A cysteine in a loop marks one edge of the binding site on this bacterial protein of the NifU family, which may help form or repair iron–sulfur clusters. Nearby, helices present a patch of isoleucines bordered by arginines and glutamates.

Target sequence: MSADLRELYQEIIIDHNRNPRHHYEMKEPTVQANGFNPLCGDKLTVYAKILGDVVTELSFVGCGCAISQASASLMTDSINGKTIKEAHELFHRFHRMLTQNEENQLHGMDKLAVLAGVKAYPARVKCATLAWHTLEAALNKDTRIVKTE

The binder is a helical minibinder of 94 residues that faces the site with its second and third helices.

Starting sequence: NEDEEIIRLIERLMRELERFAERGEISANDLDAYLFIAEMNINEIRNGDSLLAVLRSLLRLLRRLLRDLDLSPEARRIIREMIRIVERKIRENQ

In silico complex, binder last:
């Protein structure tokens, strides 16, 4: 982990845990899903409003450990205003950052890069990805996508 | 050695944080965040990272505890003592 990221991760993790962004139950979401991590008992619900292929509003509520809450908060900041495709691409890069030791994939990660240290703690990787998997489940409830096969 | 001295100081901090939480001075969620950060600092020392960088990270954590939490006077005294120790260690390692 670079020295710049080390200096920032403490502040960002604590801030997003104590002051989570977009932390509310959404009144009329387009989609929502529940996530549960049995290893640490984290539970959360992700709500999304979708217009066309753009996630126009994203929020969450729930009980979690500090890492899952900070990650959910950072997710909402990072995904708001992005297309569904961009959201999937960002999650793919985030997941690789947490699970692979090759190449620091910090490009385009901004504040999310502060969670890179979580990969040293495999049980915490599940905490960090819970909100993202929950968002993916919510987005898969959108029936406008036509499958083949 | 100095690595072990700093690890013992961090472990003391972790025990004090648990006591603060048992007395209701910090929330369980705050405790989880602070314990995780403390564990990361220990691992960085054990992995041979810069001791000075770890000491500076620890100082920032201790100062945040005083700034952000509504600690009892006794808890604040304990944290201030740890700050003085860390500040001395930083001076010794510059």
């Amino acid at each position: 982990m670079s020295a710049d990221l080390r200096e920032l991760y403490q502040e960002i993790i604590i801030d997003h845990n104590r002051n989570p962004r977009h932390h509310y139950e959404m009144k009329e979401p387009t989609v929502q899903a529940n996530g549960f991590n049995p290893l640490c008992g984290d539970k959360l619900t992700v709500y999304a409003k979708i217009l066309g292929d753009v996630v126009t509003e994203l929020s969450f509520v729930g009980c979690g450990c500090a890492i899952s809450q900070a990650s959910a908060s950072l997710m909402t900041d990072s995904i708001n205003g992005k297309t569904i495709k961009e959201a999937h691409e960002l999650f793919h890069r985030f997941h690789r950052m947490l699970t692979q030791n090759e190449e620091n994939q910090l490009h385009g990660m901004d504040k999310l890069a502060v969670l890179a240290g979580v990969k040293a703690y495999p049980a915490r990787v599940k905490c960090a990805t819970l909100a993202w998997h929950t968002l993916e489940a919510a987005l898969n409830k959108d029936t406008r996508i036509v499958k083949t096969e | 050695n100095e690595d072990e001295e700093i690890i013992r100081l961090i472990e003391r901090l972790m025990r004090e944080l648990e006591r603060f939480a048992e007395r209701g001075e910090i929330s369980a969620n705050d405790l989880d965040a602070y314990l995780f950060i403390a564990e990361m600092n220990i691992n960085e020392i054990r992995n041979g990272d810069s001791l000075l960088a770890v000491l500076r990270s620890l100082l920032r954590l201790l100062r945040r505890l005083l700034r952000d939490l509504d600690l009892s006077p006794e808890a604040r005294r304990i944290i201030r003592e740890m700050i003085r120790i860390v500040e001395r260690k930083i001076r010794e390692n510059q």

All structures and outcomes here are predictions drawn from modeled complexes of the two proteins, and none has been measured. Each trial makes substitutions in the parent, the best design so far, and is judged against it.

## Trial 1: Met40 and Leu61

With Met40→Ile in helix 2 and Leu61→Ala in helix 3, the binder performs about as well as its parent in silico. Met40 only grazes target Gly117 and Tyr121, and isoleucine is just as loosely engaged with target Gln10. Leu61 brushes target Gln10 and Ile14, whereas alanine makes no lasting contact. Little seems to be at stake, and a new hydrogen bond from binder Asn41 to target Gln10 brings no net gain. The parent stays.

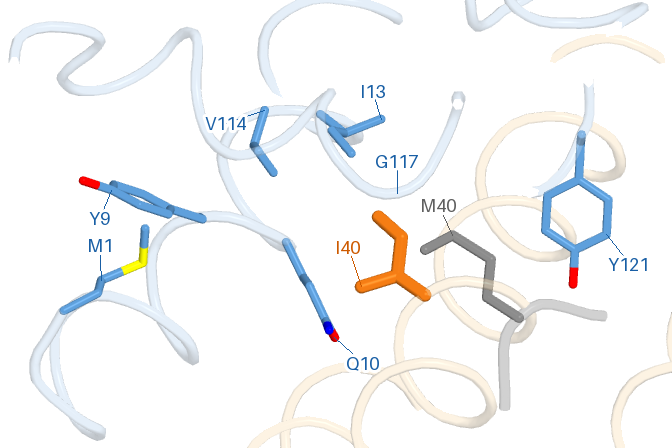
Met40→Ile near target Gln10, Gly117 and Tyr121, with the old side chain gray, the new one orange and target residues blue. The close-ups each come from a single predicted structure, whose polar contacts are dashed; only those that persist from model to model count as bonds in the text.

## Trial 2: Ile37, Arg64 and Asp68

Ile37→Phe in helix 2, with Arg64→Glu and Asp68→Glu in helix 3, leaves predicted binding essentially unchanged. Phenylalanine keeps the packing against target Gln10 and Ile14 and also reaches Ile13, while Glu68 gains a backbone hydrogen bond to target Arg18. Reversing the charge at 64, however, removes a salt bridge to target Glu11. Gains and losses may cancel, and none of the substitutions is kept.

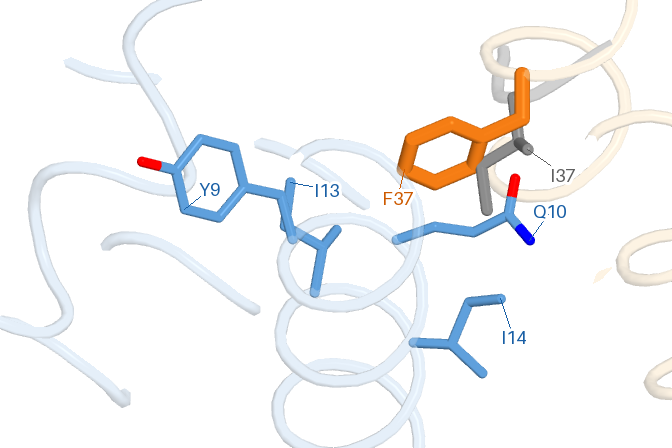
Ile37→Phe beside target Gln10, Ile13 and Ile14.

## Trial 3: Asp49 and Arg64

The loop substitution Asp49→Gln, paired with Arg64→Pro, matches the parent in silico and is set aside. Glutamine turns a salt bridge with target Arg6 into a hydrogen bond. Proline, usually awkward in a helix, gives up the contacts with target Glu11 and Ile14. Compensation may come at target Arg18, which gains a hydrogen bond from binder Tyr34 and a salt bridge from binder Asp68.

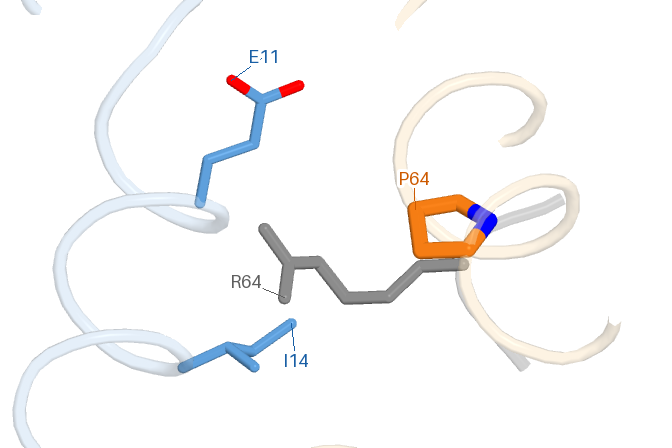
Arg64→Pro opposite target Glu11 and Ile14.

## Trial 4: Glu44 and Asp49

The variant carrying Glu44→Asp in helix 2 and Asp49→Arg in the loop is expected to be a stronger binder, and it becomes the parent. Both original acids pair with target Arg6. The shorter Asp44 keeps its salt bridge and now also packs against that arginine. Arg49 lies against it too, despite their like charges. Closer packing may outweigh the repulsion, though neither substitution can be credited alone.

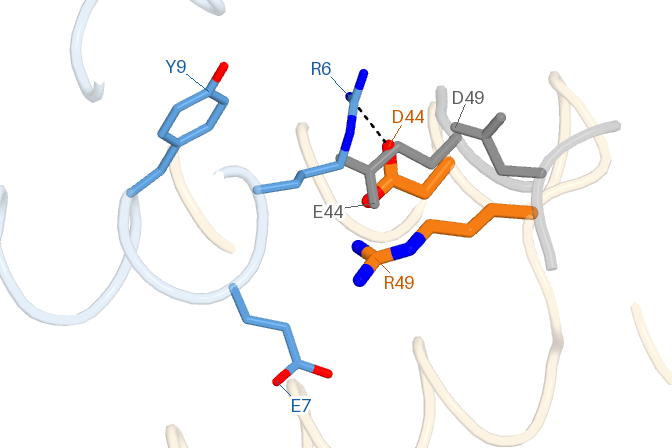
Asp49→Arg and Glu44→Asp around target Arg6, Glu7 and Tyr9.

## Trial 5: Asp32, Tyr34 and Met40

Combining Asp32→Leu, Tyr34→Phe and Met40→Gln, all in helix 2, gives what is expected to be a much weaker binder. In the parent, Asp32 rests against target Ala66, hydrogen-bonds to its backbone and forms a salt bridge with target Arg124. Tyr34 lies on target Ile14, and Met40 skims target Tyr121. The variant cannot be placed reliably, so its contacts are unknown. Leucine's inability to make the aspartate's polar bonds is one plausible cause.

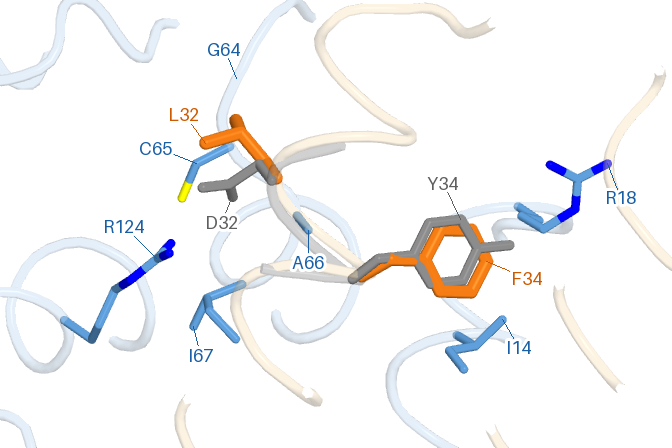
Asp32→Leu and Tyr34→Phe, laid onto the parent's pose, near target Ile14, Ala66 and Arg124.

## Trial 6: Asp30, Asp32 and Ile37

A binder with Asp30→Phe, Asp32→Ala and Ile37→Arg along helix 2 underperforms severely in silico. No dependable arrangement of the complex emerges. The substitutions remove the acids that pair with target Arg18 and Arg124, and put a charge where isoleucine covers target Gln10 and Ile14. Any of these could contribute.

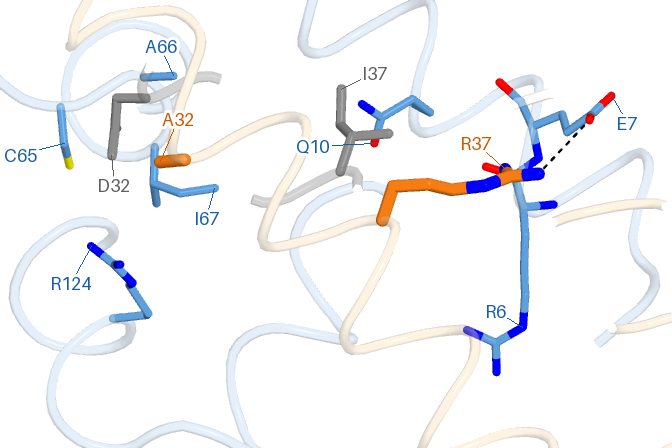
Ile37→Arg and Asp32→Ala with target Gln10, Ala66 and Arg124.

## Trial 7: Asp32 and Arg60

Asp32→Leu, this time with Arg60→His in helix 3, is expected to make a far weaker binder. The parent's Arg60 leans on target Glu11, but the variant's position on the target is too uncertain to assign contacts. The recurring loss of Asp32 suggests that the site between target Ala66 and Arg124 needs a carboxylate, although histidine may share the blame.

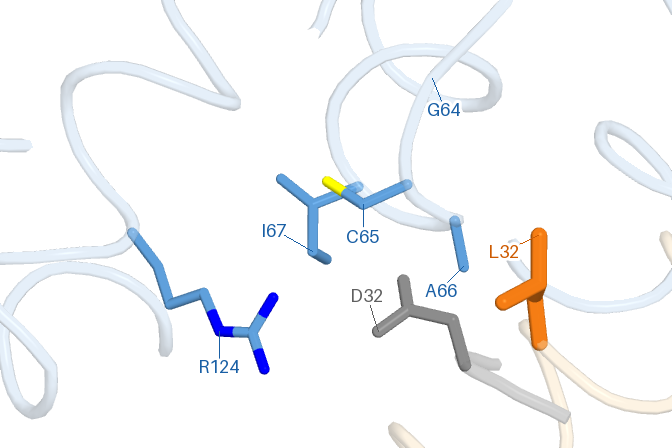
Asp32→Leu beside target Cys65, Ala66 and Arg124.

## Trial 8: Asp68 and Lys89

With Asp68→His in helix 3 and Lys89→Phe in helix 4, the design underperforms in silico. Asp68 makes a backbone hydrogen bond to target Arg18, which histidine scarcely reaches. An acid probably suits that positive neighbor better. Position 89 has no lasting contact with the target before or after, though an effect on the binder's fold cannot be excluded.

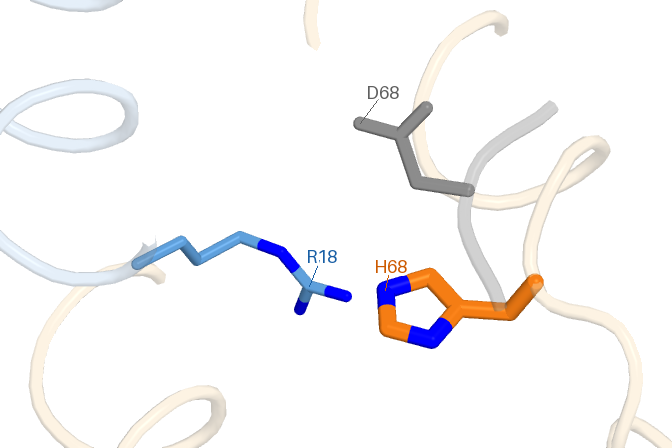
Asp68→His near target Arg18, with the parent laid onto the variant's pose.

## Trial 9: Asp30, Asp32 and Ser57

Asp30→Lys and Asp32→Trp, joined by Ser57→Tyr in helix 3, are expected to weaken binding greatly. Lysine puts a positive charge where the parent pairs with target Arg18, and tryptophan replaces the acid at target Arg124 with a bulky ring. Tyrosine enlarges a residue whose backbone bonds to target Gln10. Repulsion and crowding are plausible, but there is no trustworthy complex in which to check them.

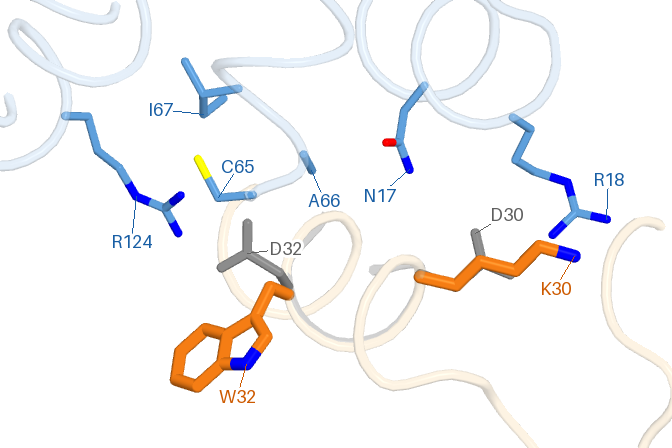
Asp32→Trp and Asp30→Lys, laid onto the parent's pose, near target Arg18, Ala66 and Arg124.

## Trial 10: Asp30 and Asn43

The helix 2 pair Asp30→Pro and Asn43→Ala underperforms in silico, so the design from trial 4 remains the parent. Proline loses the salt bridge to target Arg18 and merely brushes Asn17. Alanine cannot keep the asparagine's hydrogen bond to target Tyr121. Binder Asp68 picks up a salt bridge to target Arg18, apparently without making up the difference.

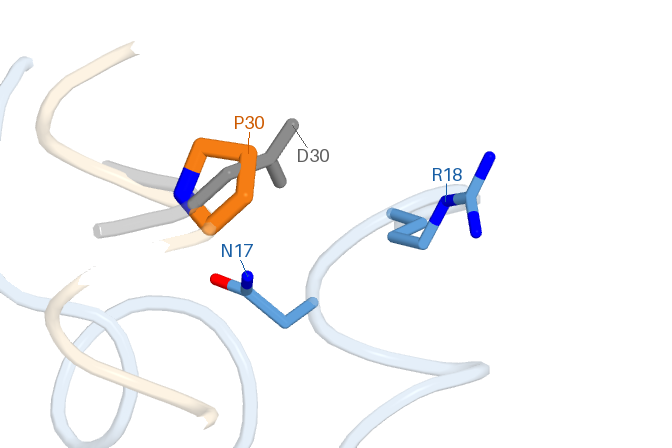
Asp30→Pro beside target Asn17 and Arg18.

## Trial 11: Asn29, Ala53 and Ser57

Asn29→Ser in helix 2, with Ala53→Met and Ser57→Leu in helix 3, outperforms the parent in silico, and all three are carried forward. Serine still hydrogen-bonds to target Asn17 but lets go of Ala66. Where Ala53 hardly meets target Glu7, methionine settles against target Ala3. Leu57 keeps the backbone hydrogen bond to target Gln10 and adds packing against Arg6 and Glu7. The larger nonpolar side chains plausibly help by covering more of the target helix, including the carbon stems of its charged residues.

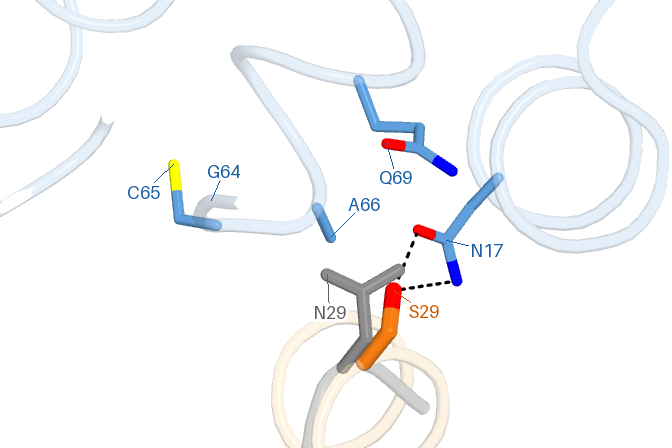
Asn29→Ser near target Asn17, Cys65 and Ala66.

## Trial 12: Asn41 and Arg67

Asn41→Arg in helix 2 and Arg67→Glu in helix 3 yield what is expected to be a stronger binder, which takes over as parent. Position 41 trades a hydrogen bond to target Arg6 for one to Gln10, while bringing its positive charge close to Arg6. Binder Met53 now packs against that arginine as well. Position 67 has no persistent contact in either form, and the contacts do not clearly explain the gain.

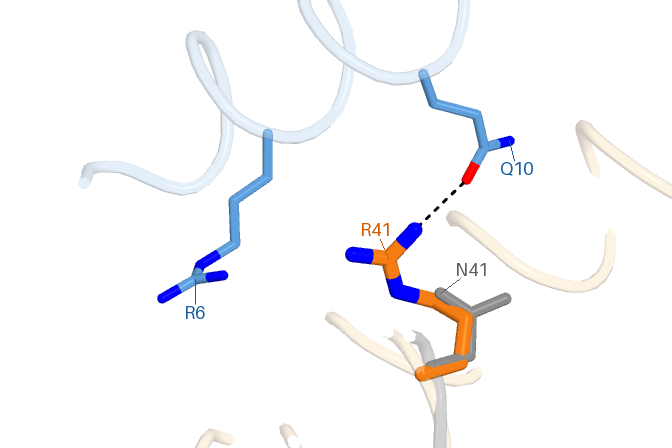
Asn41→Arg with target Arg6 and Gln10.

## Trial 13: Ser29 and Asp30

The reversion Ser29→Asn, together with Asp30→Glu, outperforms in silico and gives the new parent. Asn29 retains a hydrogen bond to target Asn17, though the serine's backbone bond goes. Glu30 gives up the aspartate's bond to Asn17, but keeps the salt bridge to target Arg18 and now packs along it. Binder Ala33 and Ile37 also gain packing against target Asn17 and Ile13, respectively. The longer acid may let helix 2 seat more closely, but its effect is not isolated.

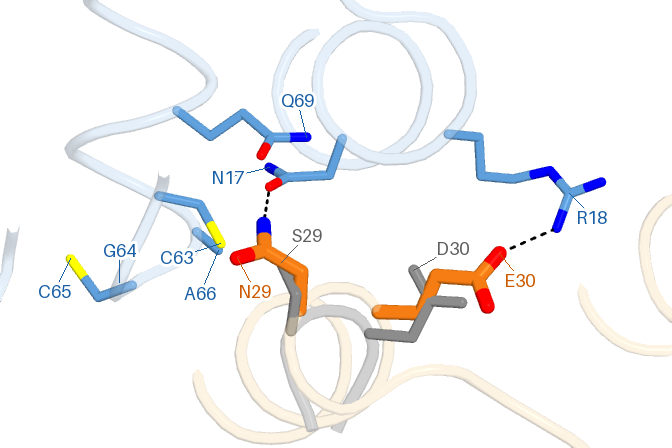
Ser29→Asn and Asp30→Glu near target Asn17, Arg18 and Ala66.

## Trial 14: Asn43 and Leu57

After Asn43→Ala and Leu57→Ile, the design is expected to be a much weaker binder and is dropped. Isoleucine reproduces leucine's contacts with target Arg6, Glu7 and Gln10, although its β-branching is less suited to a helix. Alanine loses the hydrogen bond to target Tyr121, and binder Met40 comes away from target Tyr9 and Tyr121. Taken with trial 10, this points toward a role for Asn43 without proving it.

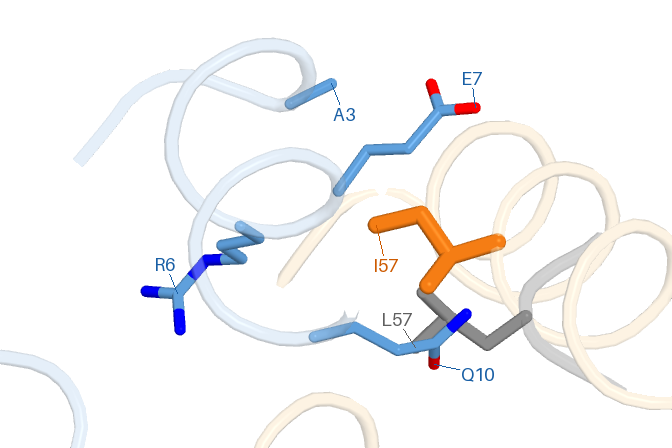
Leu57→Ile among target Ala3, Arg6, Glu7 and Gln10.

## Trial 15: Phe36, Arg64 and Asp68

Phe36→Met in helix 2, with Arg64→Trp and Asp68→Tyr, underperforms by a wide margin in silico. The Phe36 ring nestles among target Ile13, Ile67, Tyr121 and Arg124. Methionine reaches the isoleucines and target Ala66 but misses Tyr121 and Arg124. Trp64 lies against target Ile14 and Arg18, and Tyr68 keeps a backbone bond to Arg18, yet the salt bridges to target Glu11 and Arg18 are gone. Because earlier variants tolerate losing Arg64, the missing ring and acid are likelier causes, though tryptophan's bulk may also matter.

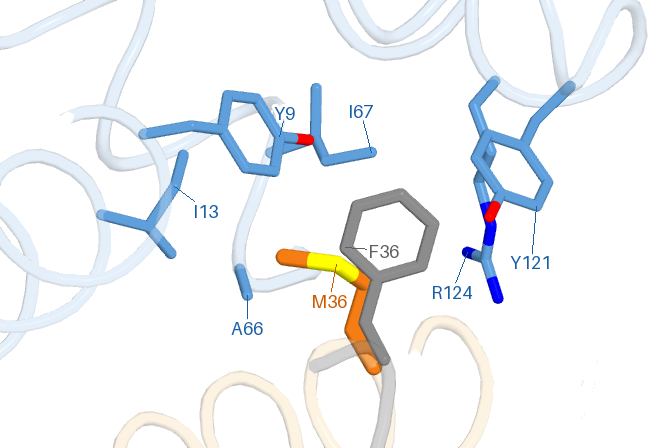
Phe36→Met among target Ile13, Ile67, Tyr121 and Arg124.

## Trial 16: Glu39 and Asp68

From Glu39→Val in helix 2 and Asp68→Tyr, a weaker binder is expected, and the parent stands. Glu39 lies along target Tyr121, which the shorter valine only grazes. Tyrosine still packs against target Arg18 but lacks the aspartate's salt bridge and backbone hydrogen bond. This again fits a preference for an acid at 68, although valine may contribute to the loss.

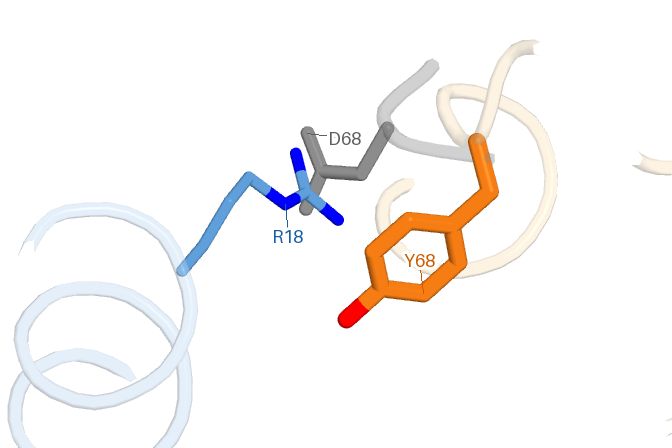
Asp68→Tyr beside target Arg18, with the parent laid onto the variant's pose.

## The resulting design

The best design comes from trial 13 and is expected to be a far stronger binder than the starting one, with a confidently predicted interface. It carries Asp30→Glu, Asn41→Arg, Glu44→Asp, Asp49→Arg, Ala53→Met, Ser57→Leu and Arg67→Glu.

Final sequence: NEDEEIIRLIERLMRELERFAERGEISANELDAYLFIAEMRINDIRNGRSLLMVLRLLLRLLRRLLEDLDLSPEARRIIREMIRIVERKIRENQ

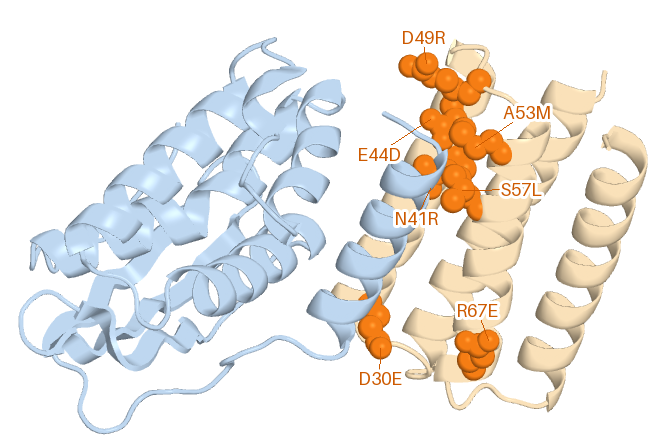
The final complex, with the target pale blue, the binder pale orange and side chains that differ from the start as orange spheres.

## What the target wants

The predictions favor a nonpolar center on binder helix 2, with an aromatic ring at 36 among target Ile13, Ile67 and Tyr121, and hydrophobic side chains at 34 and 37 over target Ile14. On helix 3, methionine at 53 and leucine at 57 extend the packing toward target Ala3, Arg6 and Glu7.

Around that center, they favor binder acids facing the target's arginines: Asp32 at Arg124 and the Ala66 backbone, Glu30 and Asp68 at Arg18, and Asp44 at Arg6. Binder Asn29 and Asn43 supply hydrogen bonds to target Asn17 and Tyr121. Charge matching is not absolute, since arginines at 41 and 49 are accommodated near target Arg6 with Asp44 in place.

The change most clearly disfavored is replacing Asp32 with a nonpolar residue, as every such variant loses its reliable placement on the target. Removing the acid at 30 or 68, the amide at 43 or the ring at 36 also accompanies weaker predicted binding. Each of these preferences is inferred from substitutions made in combination.